# Designing a nanobody against an Sce7726 family protein

The target is an Sce7726 family protein from Xanthomonadales.

Target sequence: MRELQIKQALAGHLAKEAEINQVSLIEELRLHGGEVRADLVLVEQMHCFEIKSEADSLARLINQGSRYGWVFDRVTLVMAPCHVARAMELLPPWWGAMVVDSQTGTFRRLREAGLNVRHKATSLASILNREEALEVLRREGLIKGWRSKSLYLIQQHIVQTFELDEIREHIRAALLARAGSVSSLH

Starting nanobody, numbered sequentially along the chain: QVQLQESGGGLVQAGGSLRLSCAASGILSNVVAMAWYRQTPGKQRERIAIIEVGGYTGYVDSVKGRFTISRDDAKNTMYLQMNSLIPEDTAVYYCNLQRFVGGVLRAFWGRGTQVTVSS

Predicted complex (target, then binder):
């Protein structure tokens, strides 16, 4: 199976448990100015799913893992069977692992994802667009004097003003709102 | 916009069969899955069958072996073949489609069709 086919099957798999509760999945989420792109994000859990098809190399997995760990609460590698032995040697213990059956398109979990503790406030804040960053300040009653500042300055102010856990929750809320605004277009 | 139209519901005697259809129209790019849900008064809507774009199908235990979900991609139509119907299958049946819109997975729903199974 190619990466796109795995991603589509994984999205269907993750959406199965959300029969009445909405599941917010974002594909191709850009991080760090576009240097890294998360394949699939389950926003409610801040859970990133990295996909390695049979055609993909594991060469950059450690570097990608570090950048995901600066942002996400959980990371799971979803891989073709040919990668299992090598990937399980390379993966940090807190990463989850899943294998896709390329004949059926079904998934088997090899290891549950643990909770990440390596978040970086600057990496989290950099996910916000200008409107989202201003909305963080508005909701906290801190927007006075910031409406005309550059995005970079607003993001730095968020980093300096809030504790890491508050920033994590603001980012999660912003991504949930981003997902909701698409559904409310009329 | 995606539009879903169910058909094939109605009244049937226990032991009988029905075939539900769901015709999909509009923007159908990046579809991930289609599903059938059902709802009885006072209960939450339950997903009973799903068909993923890769061909995987899944069923809840209460309908396994009696219901079959299928898809005709040329007609953009999903079906639910319902055999050996029992009164407990009485519900409104909804068609559901999931696709990515602007990078976010979205669900689309039909209006529903009533299935009534008499004893």
């Amino acid at each position: 199976m190619r990466e796109l086919q795995i991603k589509q099957a994984l999205a269907g798999h993750l959406a199965k448990e959300a029969e009445i509760n909405q599941v917010s999945l974002i594909e191709e989420l850009r991080l760090h100015g576009g240097e890294v792109r998360a394949d699939l994000v389950l926003v409610e859990q801040m859970h990133c799913f990295e996909i390695k098809s049979e055609a993909d190399s594991l060469a950059r997995l450690i570097n990608q893992g570090s950048r995901y760990g600066w942002v996400f609460d959980r990371v799971t590698l979803v891989m073709a069977p040919c990668h299992v032995a090598r990937a399980m040697e390379l993966l940090p213990p807190w990463w989850g692992a899943m294998v896709v059956d390329s004949q059926t398109g079904t998934f088997r979990r090899l290891r549950e994802a643990g909770l990440n503790v390596r978040h970086k406030a600057t990496s989290l804040a950099s996910i916000l667009n200008r409107e989202e960053a201003l909305e963080v300040l508005r909701r906290e009653g801190l927007i006075k004097g910031w409406r005309s500042k550059s995005l970079y300055l607003i993001q730095q102010h968020i980093v300096q003003t809030f504790e890491l856990d508050e920033i994590r929750e603001h980012i999660r809320a912003a991504l949930l709102a981003r997902a909701g605004s698409v559904s409310s277009l009329h | 916009q995606v539009q879903l139209q169910e058909s094939g519901g109605g009244l049937v005697q226990a032991g009988g069969s029905l075939r539900l259809s769901c015709a999909a129209s509009g923007i159908l790019s990046n579809v991930v899955a289609m599903a059938w849900y059902r709802q009885t008064p006072g209960k939450q809507r339950e997903r009973i069958a799903i068909i993923e774009v890769g061909g995987y199908t899944g069923y809840v235990d209460s309908v396994k072996g009696r219901f079959t979900i299928s898809r005709d991609d040329a007609k953009n139509t999903m079906y639910l073949q319902m055999n050996s119907l029992i009164p407990e299958d009485t519900a409104v049946y909804y068609c559901n489609l999931q696709r990515f819109v602007g990078g976010v997975l979205r669900a689309f729903w039909g209006r529903g069709t009533q299935v009534t199974v008499s004893s």

All structures and binding outcomes here are computational predictions, not measurements.

## 1. G103N

Replacing G103 in the nanobody's CDR3 with asparagine is predicted to be harmful. The glycine forms a backbone-to-backbone hydrogen bond with target E27, whereas the mutant cannot be placed reliably on the target. Asparagine could in principle make the same bond, so the contacts do not explain the loss. The starting design remains the current lead.

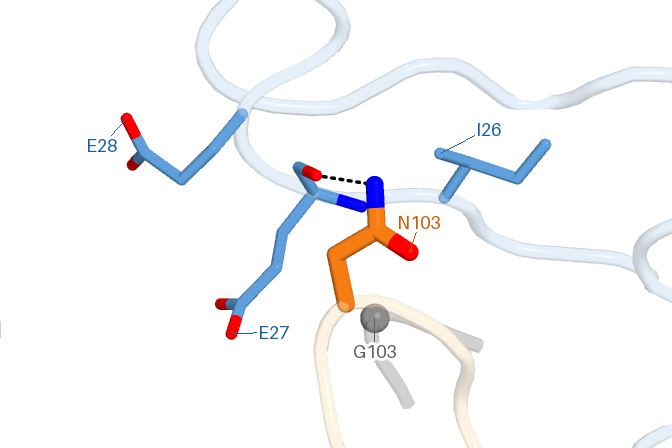
G103N near target I26, E27 and E28, with the old side chain gray, the new one orange and target residues blue. Here and below, any dashes link polar atoms that lie close in one sampled model; some don't hold up in repeat predictions, and the text doesn't count them.

## 2. F100L

The CDR3 replacement F100L is expected to reduce affinity and is dropped. F100 lies against target A11, L25, E27 and L40, a largely nonpolar patch. With leucine there, the binding mode becomes uncertain. Leucine is hydrophobic too, but it may lack the reach and flat face needed to cover this patch.

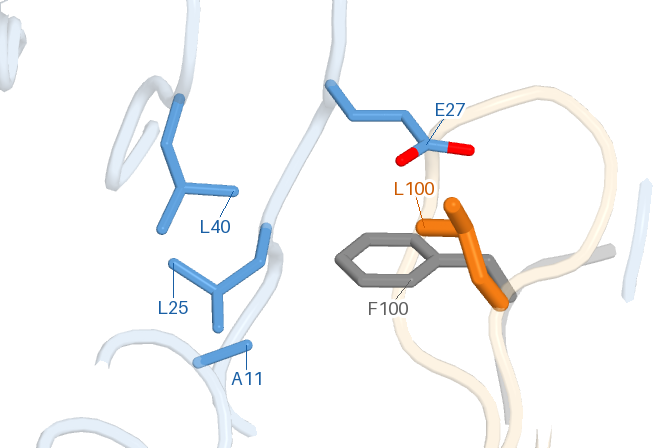
F100L laid onto the earlier design's pose, with target A11, L25, E27 and L40.

## 3. L105H

With histidine at CDR3 position 105, the nanobody is predicted to bind worse. Its L105 both touches target L25 and pairs with it through a backbone hydrogen bond. The mutant has no dependable pose, perhaps because a polar ring is a poor partner for a leucine side chain. L105 stays.

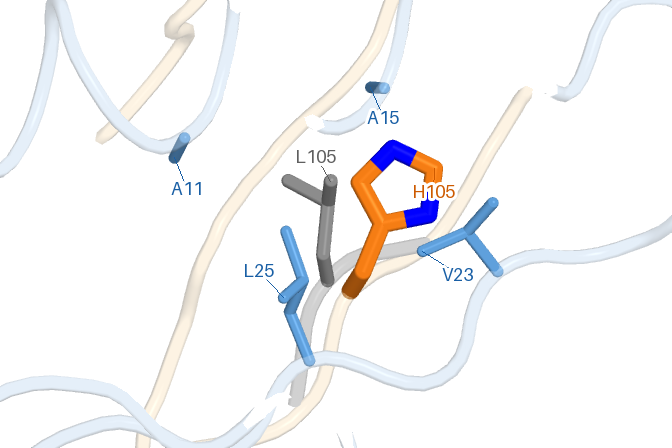
L105H superimposed on the earlier design's pose, near target A11, A15, V23 and L25.

## 4. L105Y

Tyrosine at the same position is also predicted to be harmful, so the current lead is unchanged. The model can no longer say where the nanobody sits. Tyrosine offers plenty of nonpolar surface, but its long, rigid side chain may not fit where the backbone pairs with target L25.

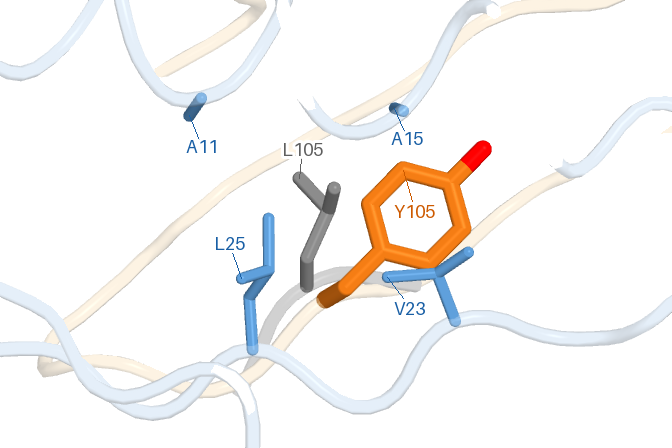
L105Y laid onto the earlier design's pose, with target A11, A15, V23 and L25.

## 5. R106P

R106P, further along CDR3, is expected to reduce affinity and is set aside. The arginine hydrogen bonds to the backbone of target A179 and rests against V182 and S183. No trustworthy complex emerges with proline. It cannot reproduce arginine's reach or hydrogen bonding, and its ring may also distort the backbone next to nanobody L105.

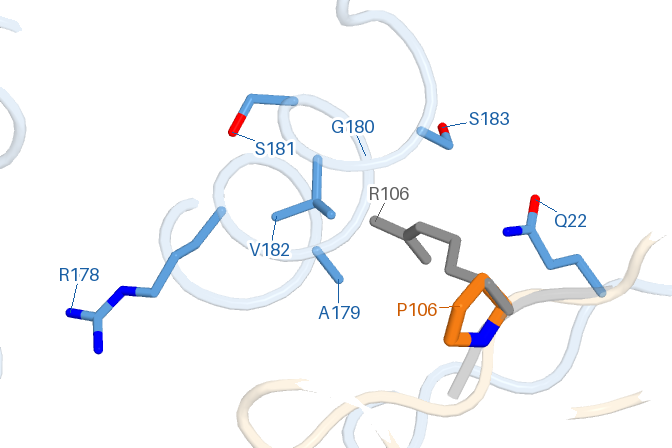
R106P superimposed on the earlier design's pose, near target Q22 and R178 through S183.

## 6. E52K

Reversing the charge at CDR2 position 52 gives a mutant that is predicted to bind worse. E52 sits against G12 on a target helix, while the lysine version has no well-defined placement. Lysine is long and positive, so it may be both crowded by the helix and repelled by nearby target K16. The replacement is not kept.

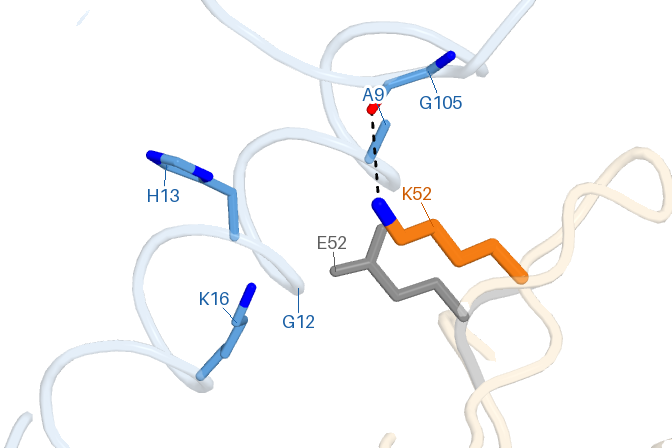
E52K near target A9, G12, H13, K16 and G105.

## 7. F100W

Enlarging the CDR3 ring with F100W is predicted to be harmful. Phenylalanine's contacts with target A11, L25, E27 and L40 give way to an uncertain pose. Since the smaller leucine also fares poorly, this site seems to select for size and shape as well as hydrophobicity. F100 is retained.

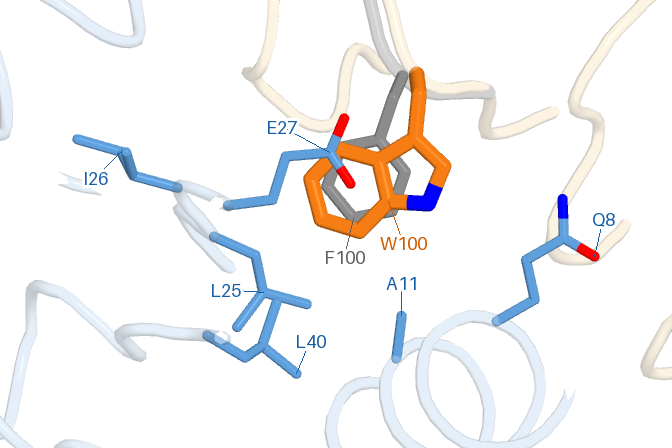
F100W with target Q8, A11, L25, I26, E27 and L40.

## 8. G103D

Aspartate in place of CDR3 G103 is expected to reduce affinity. The glycine's backbone bond to target E27 cannot be confirmed in the mutant, whose position is unresolved. A negative charge beside target E27 and E28 could be unfavorable, though that would not account for the earlier asparagine result. The starting design is still the current lead.

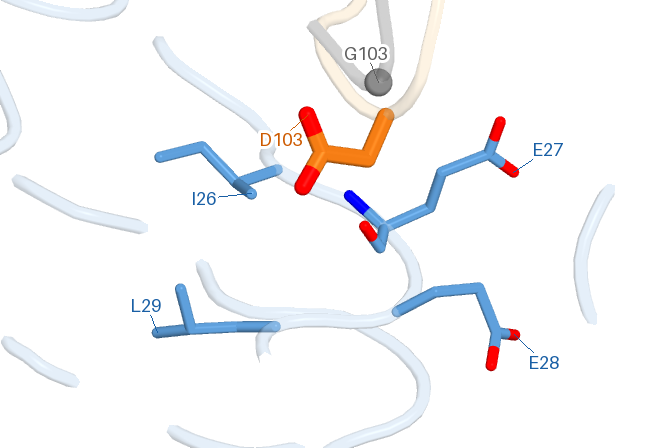
G103D laid onto the earlier design's pose, near target I26, E27, E28 and L29.

## 9. E52T

The CDR2 replacement E52T is expected to enhance affinity greatly. Where glutamate touches only target G12, threonine touches both G12 and K16. The nanobody also shifts on the target: N30 in CDR1 gains a hydrogen bond to target Q8, and nanobody R106 loses contact with target S183.

Glycine leaves a shallow hollow on a helix, and a short, uncharged side chain may settle there more easily than glutamate or lysine. Some of the gain could come from the shift as a whole. This mutant becomes the current lead.

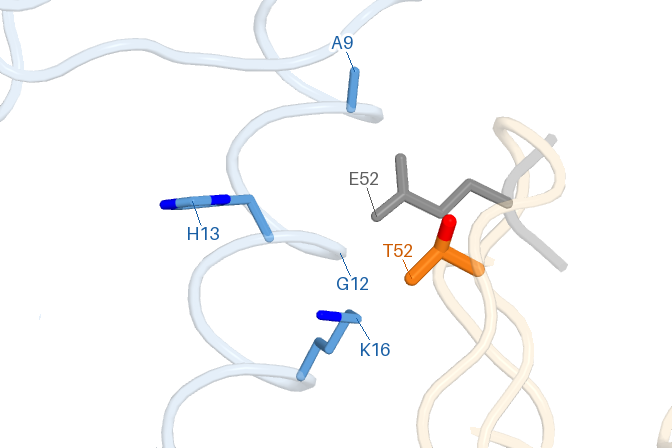
E52T with target A9, G12, H13 and K16.

## 10. L105F

Putting phenylalanine at CDR3 position 105 is predicted to make the current lead bind far worse. Leucine's backbone pairing and side-chain contact with target L25 are replaced by an unreliable pose. Phenylalanine is nonpolar, so polarity alone cannot explain the losses here, and rings may simply be the wrong shape. Leucine is kept.

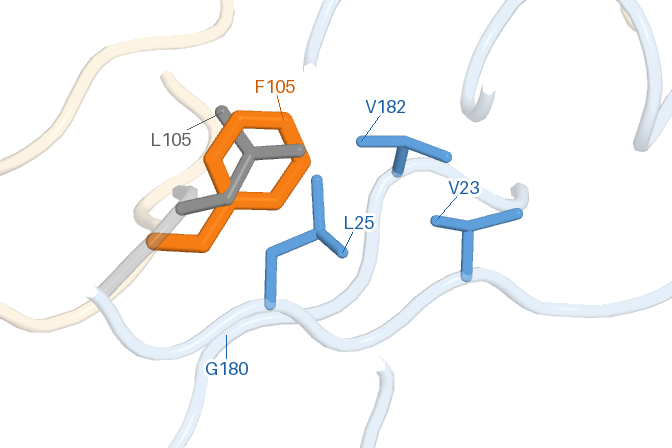
L105F near target V23, L25, G180 and V182.

## 11. F100N

A large drop in affinity is expected from F100N, which is discarded. The phenyl ring spans target A11, L25, E27 and L40, and with asparagine the model finds no convincing complex. A small polar amide probably leaves this patch poorly covered, consistent with a need for phenylalanine's particular fit.

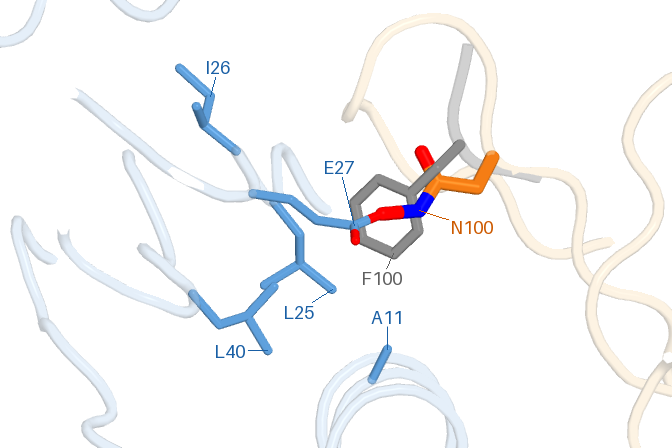
F100N with target A11, L25, I26, E27 and L40.

## 12. V104I

V104I in CDR3 is predicted to be helpful. Valine touches target A179, and isoleucine, one carbon larger, reaches R178 as well. Elsewhere, nanobody R47 and R106 pick up hydrogen bonds to the backbones of target A18 and A179, respectively, while nanobody V53 loses contact with target Q8.

Isoleucine keeps valine's branch near the backbone, so it may add contact while preserving the loop's shape. The current lead now carries E52T and V104I.

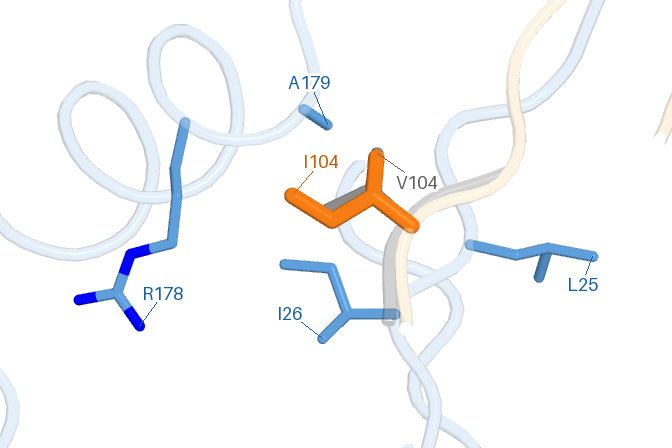
V104I near target L25, I26, R178 and A179.

## 13. I104L

Exchanging that isoleucine for its isomer, leucine, is expected to reduce affinity. Leucine keeps the contacts with target R178 and A179 and adds I26, and nanobody V53 touches target Q8 again. However, nanobody R47, Y56 and R106 lose their hydrogen bonds to the backbones of target A18, T104 and A179, respectively.

Moving the branch outward may seat the nanobody differently, so that extra local contact costs hydrogen bonds elsewhere. Isoleucine stays.

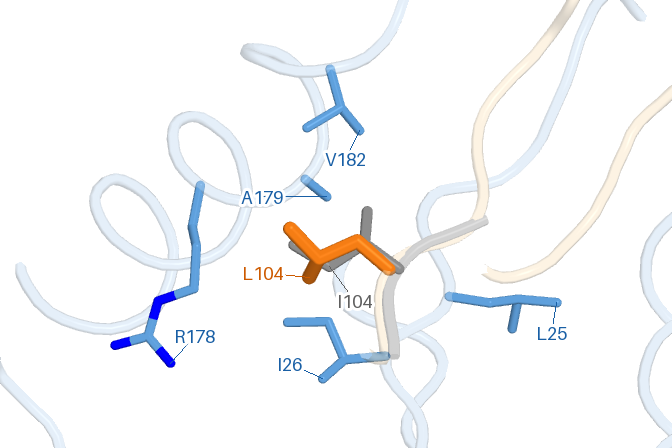
I104L with target L25, I26, R178, A179 and V182.

## 14. L105R

The CDR3 mutant L105R is predicted to bind much worse and is not carried forward. Leucine pairs with and leans on target L25, but the arginine version cannot be positioned with any certainty. Burying a long, charged side chain there is probably costly. Together with the ring replacements, this suggests a site suited to a compact aliphatic residue.

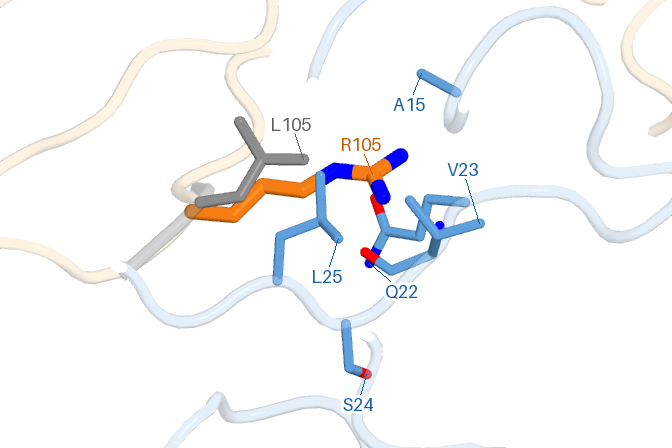
L105R superimposed on the earlier design's pose, near target A15 and Q22 through L25.

## 15. Y56H

Histidine in place of CDR2 Y56 is expected to enhance affinity by a wide margin. Both residues lie against target K16 and T106 and hydrogen bond to the backbone of target T104, so the contacts alone do not explain the gain. The smaller ring may allow a closer fit or better hydrogen-bond geometry. Y56H joins E52T and V104I in the current lead.

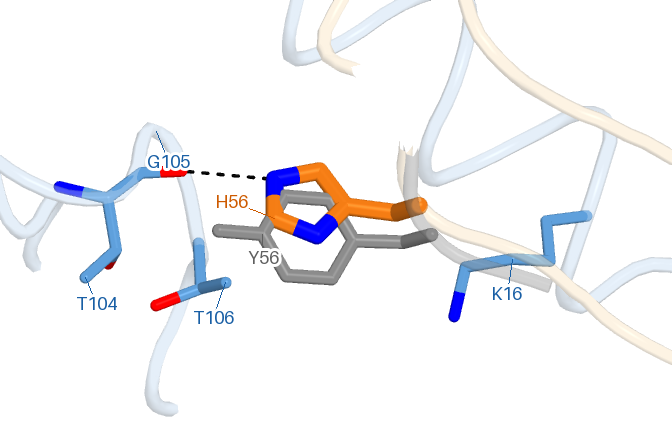
Y56H with target K16, T104, G105 and T106.

## 16. G103N

Made on the current lead, G103N is predicted to be harmless, leaving affinity about the same. Asparagine preserves glycine's backbone pairing with target E27, adds a hydrogen bond to that residue's backbone and rests against it. These additions bring no clear benefit, so glycine stays.

The same replacement is predicted to harm the starting design. The improved interface may tolerate it better, a reminder that an outcome depends on the surrounding sequence.

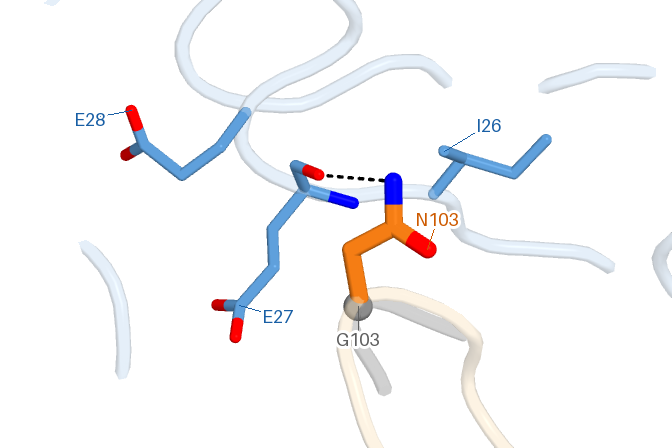
G103N near target I26, E27 and E28.

## The final design and what the target favors

The best design carries E52T, Y56H and V104I. It is predicted to bind far better than the starting nanobody, with a confidently modelled interface.

Final sequence: QVQLQESGGGLVQAGGSLRLSCAASGILSNVVAMAWYRQTPGKQRERIAIITVGGHTGYVDSVKGRFTISRDDAKNTMYLQMNSLIPEDTAVYYCNLQRFVGGILRAFWGRGTQVTVSS

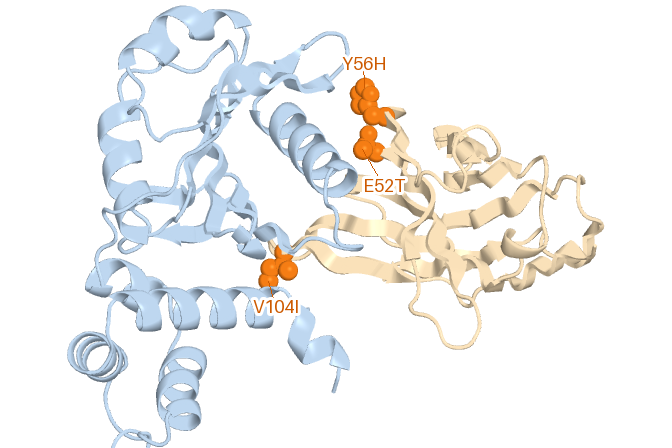
The final complex, with the target pale blue, the nanobody pale orange and the side chains that differ from the start as orange spheres.

The predictions favor a CDR3 that pairs with the target's strand, through the backbones of nanobody G103 and L105 to target E27 and L25. They favor phenylalanine at 100 to cover target A11, L25, E27 and L40, leucine at 105, and isoleucine at 104 against target R178 and A179. Glycine suffices at 103, and asparagine is tolerated there in the improved design.

In CDR2, the predictions favor short, uncharged threonine at 52 against target G12 and K16, and histidine at 56 near target K16, T104 and T106. Other nanobody positions support the modelled interface but are untested: N30 and V32 meet target Q8 and A11, I50 and framework R47 meet A15 and K16, and framework Y37, R45 and R47 hydrogen bond to N21.

The predictions disfavor leucine, tryptophan or asparagine at nanobody position 100, rings or arginine at 105, and long charged side chains at 52. They also argue against leucine at 104 and, at least in the starting design, aspartate or asparagine at 103 and proline at 106.